# A nanobody against a winged helix-turn-helix regulator

The target is a winged helix-turn-helix transcriptional regulator from *Peribacillus faecalis*, possibly one domain of the full protein. Its site is largely helical and mixes hydrophobic and charged side chains.

Target sequence: MKDKDFADAASLFKALSDPTRVKIAYLLTIKEQCVCDVAEVAEVSTATASHHLRLLRDIGIASYRKRGKQAFYCIMDETIKQLLNLTIEEKVGEQR

Starting nanobody: EVQLVESGGGLVQAGGSLRLSCVASGITVEDNIMAWYRQPPGNERDWVATILQERINYADSVKGRFTVSRDNAKNTLYLQMNSLEPEDTATYYCWDYDNEIWGQGTLVTVSS

This is the structural model for those sequences.
Amino acid sequence: MKDKDFADAASLFKALSDPTRVKIAYLLTIKEQCVCDVAEVAEVSTATASHHLRLLRDIGIASYRKRGKQAFYCIMDETIKQLLNLTIEEKVGEQR
Amino acid sequence: EVQLVESGGGLVQAGGSLRLSCVASGITVEDNIMAWYRQPPGNERDWVATILQERINYADSVKGRFTVSRDNAKNTLYLQMNSLEPEDTATYYCWDYDNEIWGQGTLVTVSS
């Protein structure tokens, strides 16, 4: 194992150390989403959602693409998806 | 008070190199998520690179030509730009994600 591998992991954990940002990252593992949809589901302002989404893109955690005039974000990295799923209990389907 | 001051911009020939500096005060560049952005004349600001500790991510247009580094003792973020082309002409900005603060920018002009 190389020291770079441990530094990369530490940086990833630091990038996800904000509760709002980790919630947004988790949402991006479920499906591709635009800023407005993320803001609505995460219950934050569009400015807050845009800030965290841009940060996740810029550090290489989230992918970004335009569809027409809208920007969409997603997380495709399987390691990051597994990390988020393992650390966050999913209660989907049974909540009312 | 958080301040970011860029320097090192100037006129350079295509194929040349330039190193930009961003001196920070009120924050520790090692601890914060920092970036370089650039704004070509008449265009929007474009992302160039982001650094978080040892994790560095580059825009595709600059990969292999630009390198981000920092000097923690001087609280300074660097952008080493090699193999410059006219399309790299822009005002370059330092950005601190944690405080959402821009520097004032430094102009880079690349001539043919």

Numbering is sequential along each chain, without an antibody scheme. The site includes the target's Ala7, Ala10, Ser11, Lys14 and Ala15, and farther along its His51, Leu55, Asp58 and Ile59. All structures and outcomes here are computed, and no binding was measured.

Every replacement is in the nanobody. Each step modifies the current lead, initially the starting design, and is compared with it.

## The CDR2 turn

What does Glu54→Phe do, given that the glutamate rests against the target's Ala7? Predicted binding is much weaker. The model finds no reliable pose, so contacts cannot explain the loss.

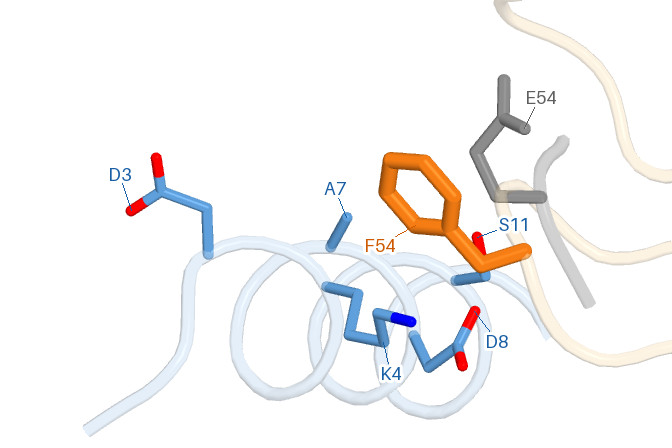
Glu54→Phe near target Ala7 and Ser11, with the old side chain gray, the new one orange and target residues blue. Here and below, any dashes link polar atoms that lie close in one sampled model; a bond that most other predictions lack is treated as absent in the text.

How does Gln53→Asp fare, where the glutamine lies against the target's Lys14? It is predicted to improve binding, and this design becomes the current lead. Aspartate keeps the contact and adds a salt bridge to the lysine, the likely source of the gain.

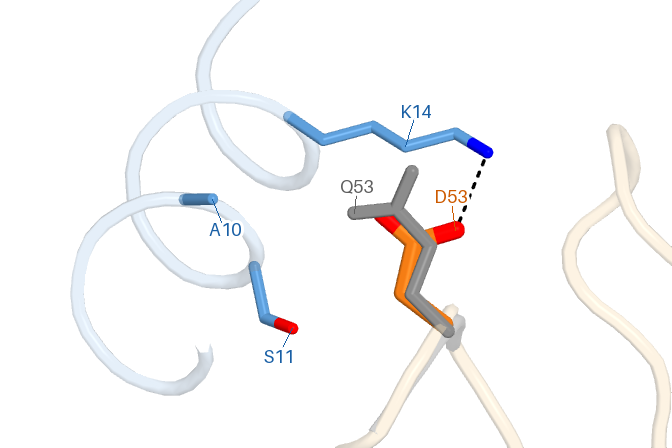
Gln53→Asp beside target Ala10, Ser11 and Lys14.

## Contacts across the three loops

What follows from Asn32→Leu/Ile33→Thr/Trp95→Leu/Tyr97→Trp? Asn32 has no steady contact, Ile33 meets target Leu55, and Trp95 grazes target Arg54. Tyr97 lies against target Leu55 and Asp58, hydrogen bonding to the latter. The set is predicted to be very harmful. No dependable pose emerges, and no single replacement can be blamed.

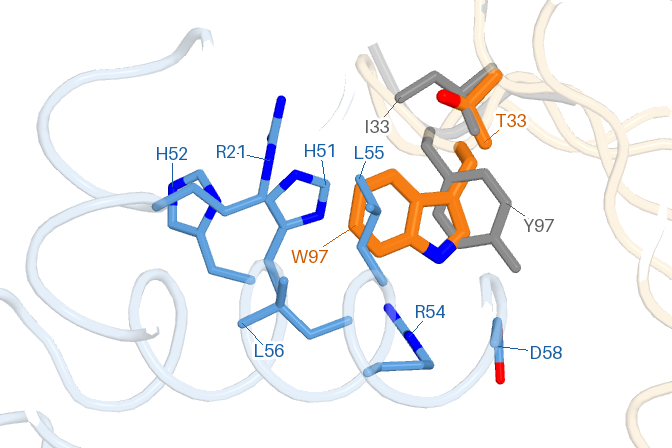
Tyr97→Trp and Ile33→Thr, overlaid on the earlier pose near target His51, Leu55 and Asp58.

What about Arg55→Tyr, where the arginine touches target Ser11 and hydrogen bonds to the backbone of target Ile59? This step is predicted to be harmless but no real gain, so the current lead stays. Tyrosine preserves both interactions and also packs against Ile59, while the binder's Glu54 loses target Ala7. The positive charge seems dispensable.

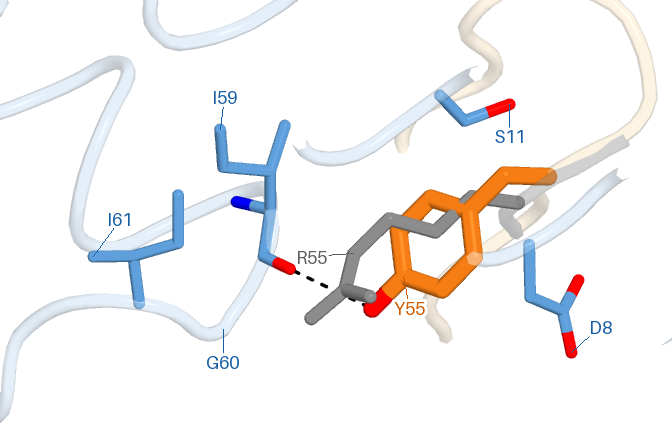
Arg55→Tyr near target Ser11, Ile59 and Gly60.

How does Leu52→Val affect a position nestled against the target's Ser11, Lys14 and Ala15? Predicted binding is weaker. Valine trades Ala15 for target Ile59 and makes a backbone hydrogen bond to Ser11. However, the binder's Asp53 stops packing against Lys14, and its Asn57 loses a hydrogen bond to the backbone of target Asp58. In this loop, the shorter side chain may unsettle its neighbours.

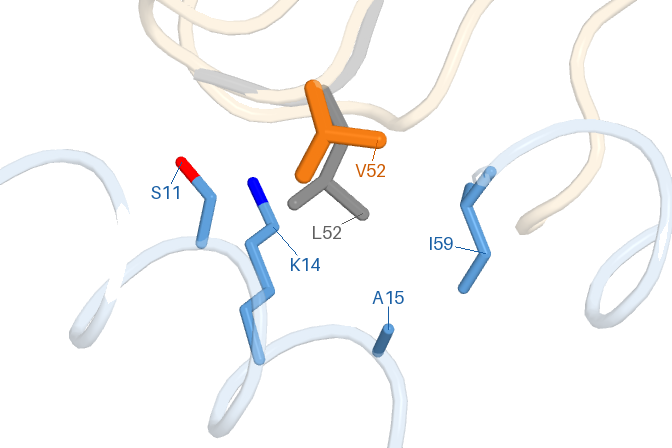
Leu52→Val among target Ser11, Lys14, Ala15 and Ile59.

What is the effect of Glu30→Ile/Asp53→Glu/Tyr97→Arg/Glu100→Gln? Glu30 brushes target Lys14, Asp53 pairs with that lysine, Tyr97 contacts target Leu55 and Asp58, and Glu100 touches target His51. Together they are predicted to impair binding severely, and the pose is uncertain. Arginine could in principle pair with Asp58, but nothing here shows it doing so.

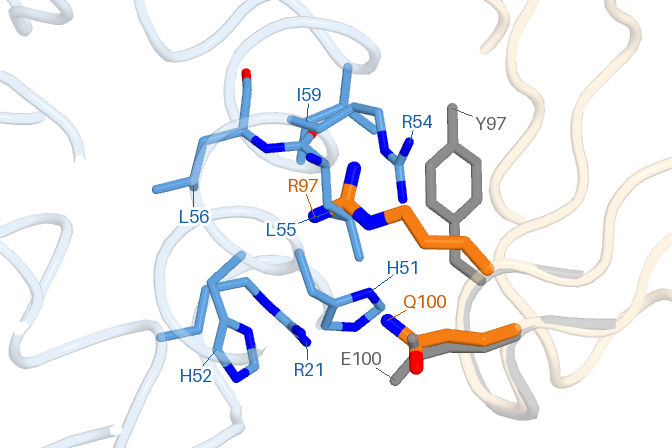
Tyr97→Arg and Glu100→Gln, overlaid on the earlier pose near target His51, Arg54 and Leu55.

Where does Ile33→Trp/Asp53→Thr/Tyr97→Arg/Glu100→Tyr lead? The old residues contact the target's Leu55, Lys14, Asp58 and His51, respectively. Predicted binding is far weaker, with no credible pose. Threonine cannot make the salt bridge, and tryptophan may crowd Leu55, though neither effect is isolated.

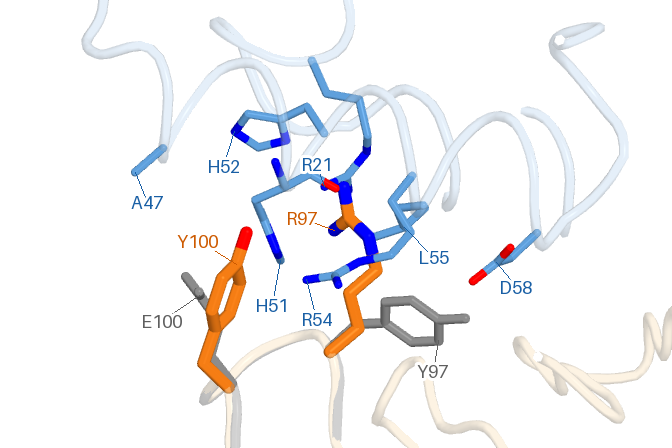
Tyr97→Arg and Glu100→Tyr, overlaid on the earlier pose near target His51, Arg54 and Asp58.

How about Asn32→Arg/Thr50→Asn/Glu54→Arg/Tyr97→Gln? Asn32 has no steady partner, Glu54 touches target Ala7, and both Thr50 and Tyr97 meet target Asp58. The combination is predicted to be strongly harmful, and the model cannot place it reliably. Altering two partners of Asp58 at once may contribute.

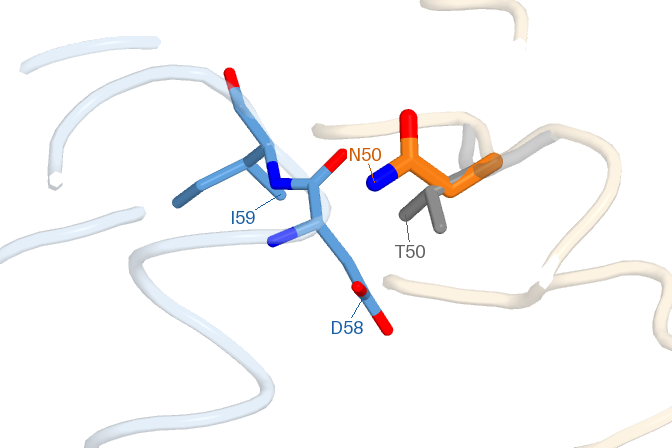
Thr50→Asn, overlaid on the earlier pose beside target Asp58 and Ile59.

What comes of Asp53→Ser/Glu54→Trp/Tyr97→Phe/Asp98→Asn? The first three positions contact the target's Lys14, Ala7 and Leu55 with Asp58, respectively, while Asp98 has no lasting contact. Predicted binding is much weaker, and no pose is trustworthy. Serine lacks the charge that pairs with Lys14, and phenylalanine lacks tyrosine's hydroxyl, so either could matter.

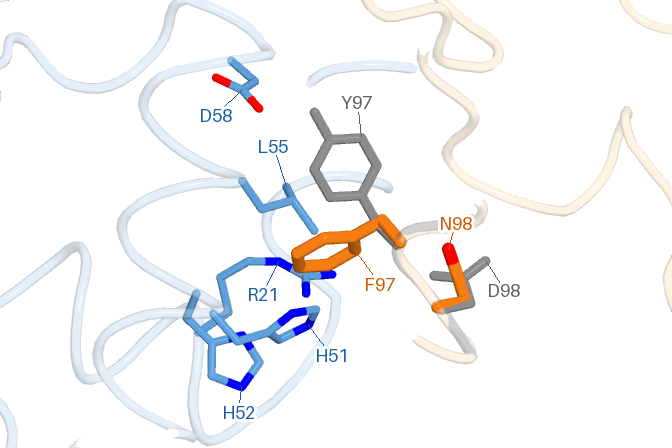
Tyr97→Phe and Asp98→Asn, overlaid on the earlier pose near target His51, Leu55 and Asp58.

## CDR2 along the target's helices

What does Asp53→Ala do on its own, at the salt bridge with target Lys14? It is predicted to impair binding greatly. Alanine makes no steady contact with the target, which suggests that this position needs a side chain that reaches the lysine.

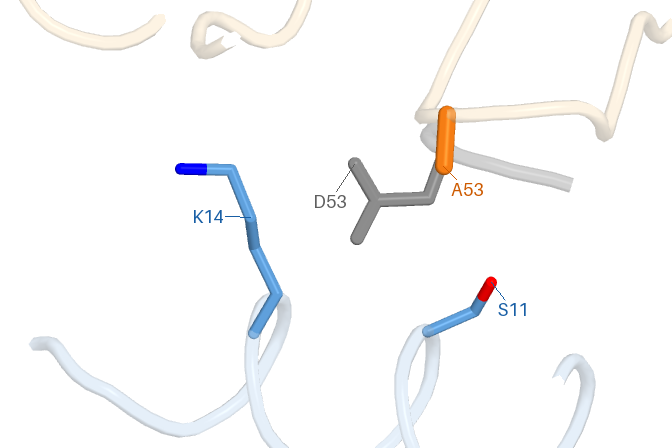
Asp53→Ala near target Ser11 and Lys14.

How does Leu52→Val/Asp53→Leu/Glu54→Phe/Arg55→Tyr fare? The old residues cover the target's Ala7, Ser11, Lys14 and Ala15, including the salt bridge, and hydrogen bond to its Ile59 backbone. Predicted binding is stronger, and all four replacements pass into the current lead.

Val52 now touches target Ser11, Lys14, Ala15 and Ile59, and Leu53 covers Ala10, Ser11 and Lys14. Phe54 rests on Ala7, and Tyr55 on Ile59. The backbones of binder residues 52, 54 and 55 all hydrogen bond to Ser11, while the binder's Tyr97 gains packing and a backbone hydrogen bond with target His51.

A closer hydrophobic fit probably makes up for the salt bridge, since lysine's long carbon chain also offers a packing surface. Val52 and Phe54 were each predicted to be harmful alone, so their effects appear to depend on their neighbours. Leu53 is never tried alone and cannot take sole credit.

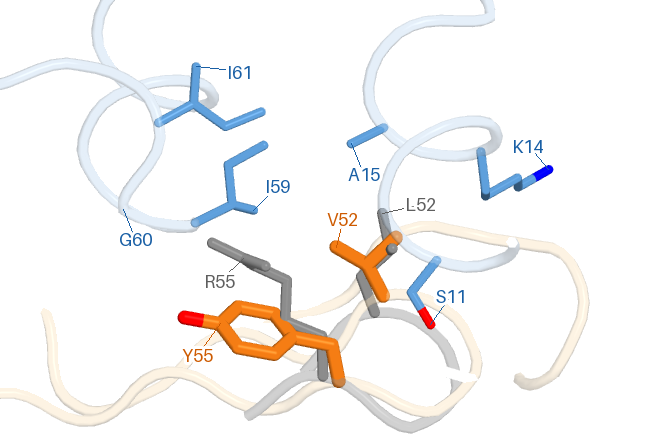
Leu52→Val and Arg55→Tyr near target Ser11, Lys14, Ala15 and Ile59.

What happens with Thr50→Ile, where threonine sits against target Asp58 and Ile59? The step is predicted to be very harmful. Isoleucine keeps both contacts, but the binder's Asn57 stops packing against Ile59, and its Tyr97 against Asp58. The extra bulk may push these neighbours away.

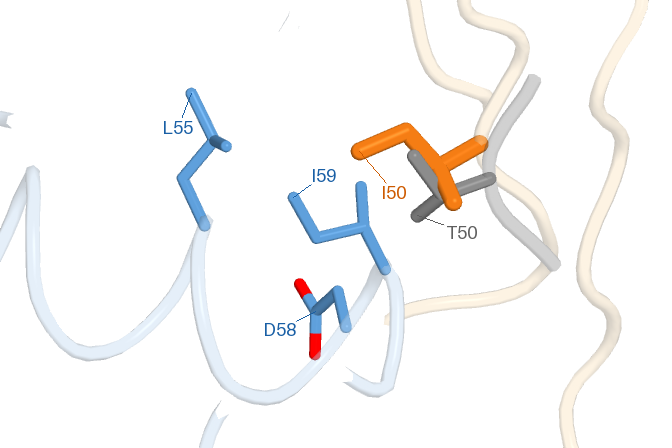
Thr50→Ile beside target Leu55, Asp58 and Ile59.

What results from Val52→Leu/Phe54→Trp/Ile56→Glu/Tyr97→Phe? Val52 and Phe54 flank target Ser11 and hydrogen bond to it, Ile56 has no steady contact, and Tyr97 spans target His51, Leu55 and Asp58. Predicted binding is far weaker, with no convincing pose. Losing the tyrosine hydroxyl is one possible cause among several.

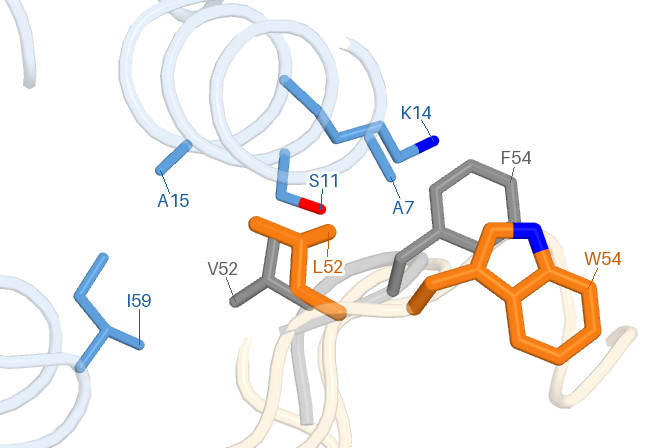
Val52→Leu and Phe54→Trp, overlaid on the earlier pose near target Ala7, Ser11 and Ala15.

And Phe54→Trp alone, where the ring rests on target Ala7 and the backbone bonds to target Ser11? Predicted binding is about the same, and the current lead is kept. Tryptophan retains both interactions and reaches target Ala10, which the binder's Leu53 gives up, so the changes may cancel. Tryptophan alone therefore seems unlikely to explain the previous step.

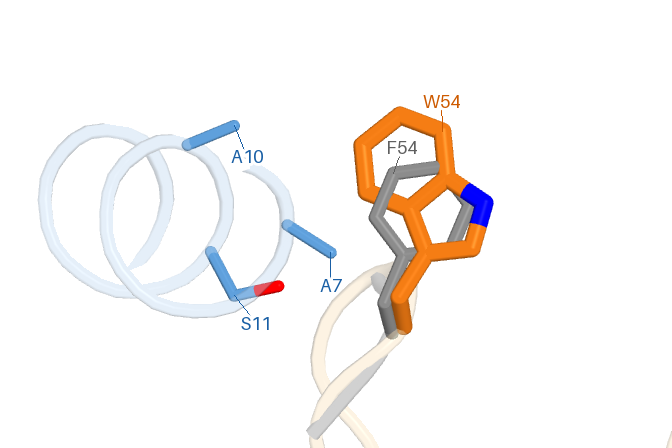
Phe54→Trp near target Ala7, Ala10 and Ser11.

## CDR3 and its neighbours

What does Tyr97→Asp do, given that tyrosine packs against target His51, Leu55 and Asp58 and hydrogen bonds to His51 and Asp58? It is predicted to impair binding sharply. Aspartate forms a salt bridge with target Arg21 and a hydrogen bond to His51, but the ring's packing is gone. The binder's Tyr37 also loses its hydrogen bond to Asp58, and Thr50 its contact there. A new charge pair apparently cannot replace this network.

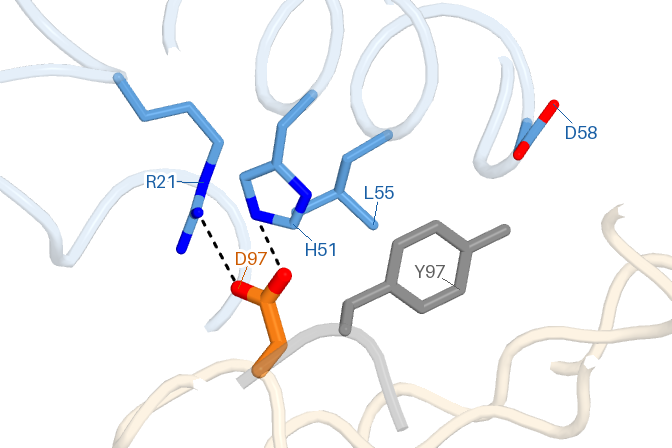
Tyr97→Asp among target Arg21, His51, Leu55 and Asp58.

What is the outcome of Val52→Gly/Phe54→Ser/Trp95→His/Tyr97→Gln? Val52 and Phe54 pack around target Ser11 and Ala7, Trp95 skims target His51 and Arg54, and Tyr97 spans His51, Leu55 and Asp58. Predicted binding is much weaker, and the model settles on no reliable pose. All four side chains shrink, plausibly stripping packing from both sides of the site.

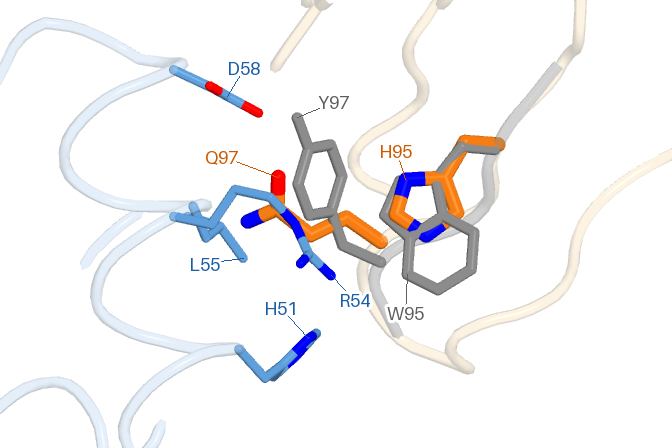
Tyr97→Gln and Trp95→His, overlaid on the earlier pose near target His51, Arg54, Leu55 and Asp58.

## What the target wants

The best design differs from the start by Leu52→Val/Gln53→Leu/Glu54→Phe/Arg55→Tyr. Its predicted binding is far stronger, and its interface is modelled with confidence.

Final nanobody: EVQLVESGGGLVQAGGSLRLSCVASGITVEDNIMAWYRQPPGNERDWVATIVLFYINYADSVKGRFTVSRDNAKNTLYLQMNSLEPEDTATYYCWDYDNEIWGQGTLVTVSS

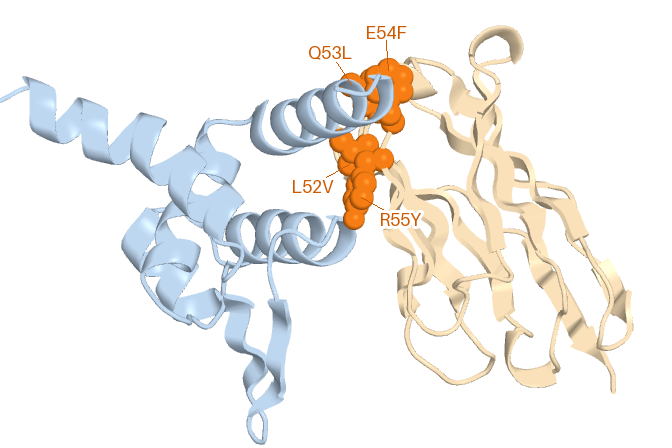
The whole final complex, with the target pale blue, the binder pale orange and side chains that differ from the start as orange spheres.

Along the target's Ala7 to Ala15, the predictions favor a CDR2 that combines hydrophobic packing with backbone hydrogen bonds to Ser11. Val52, Leu53, Phe54 and Tyr55 provide this as a set, and tryptophan serves about equally at 54. Binder position 53 should reach target Lys14, by charge as aspartate or by packing as leucine in the remodelled loop.

Around target Asp58 and Ile59, they favor keeping the binder's small Thr50 alongside Tyr37, Trp47 and Asn57, although those three are never varied. Binder position 97 appears to want tyrosine, with a ring for packing and a hydroxyl for hydrogen bonding. Every variant that changes it has much weaker predicted binding, but only aspartate is tried alone.

The predictions argue against alanine at 53, isoleucine at 50, trading the ring at 97 for a negative charge, and introducing Val52 or Phe54 without the accompanying CDR2 replacements.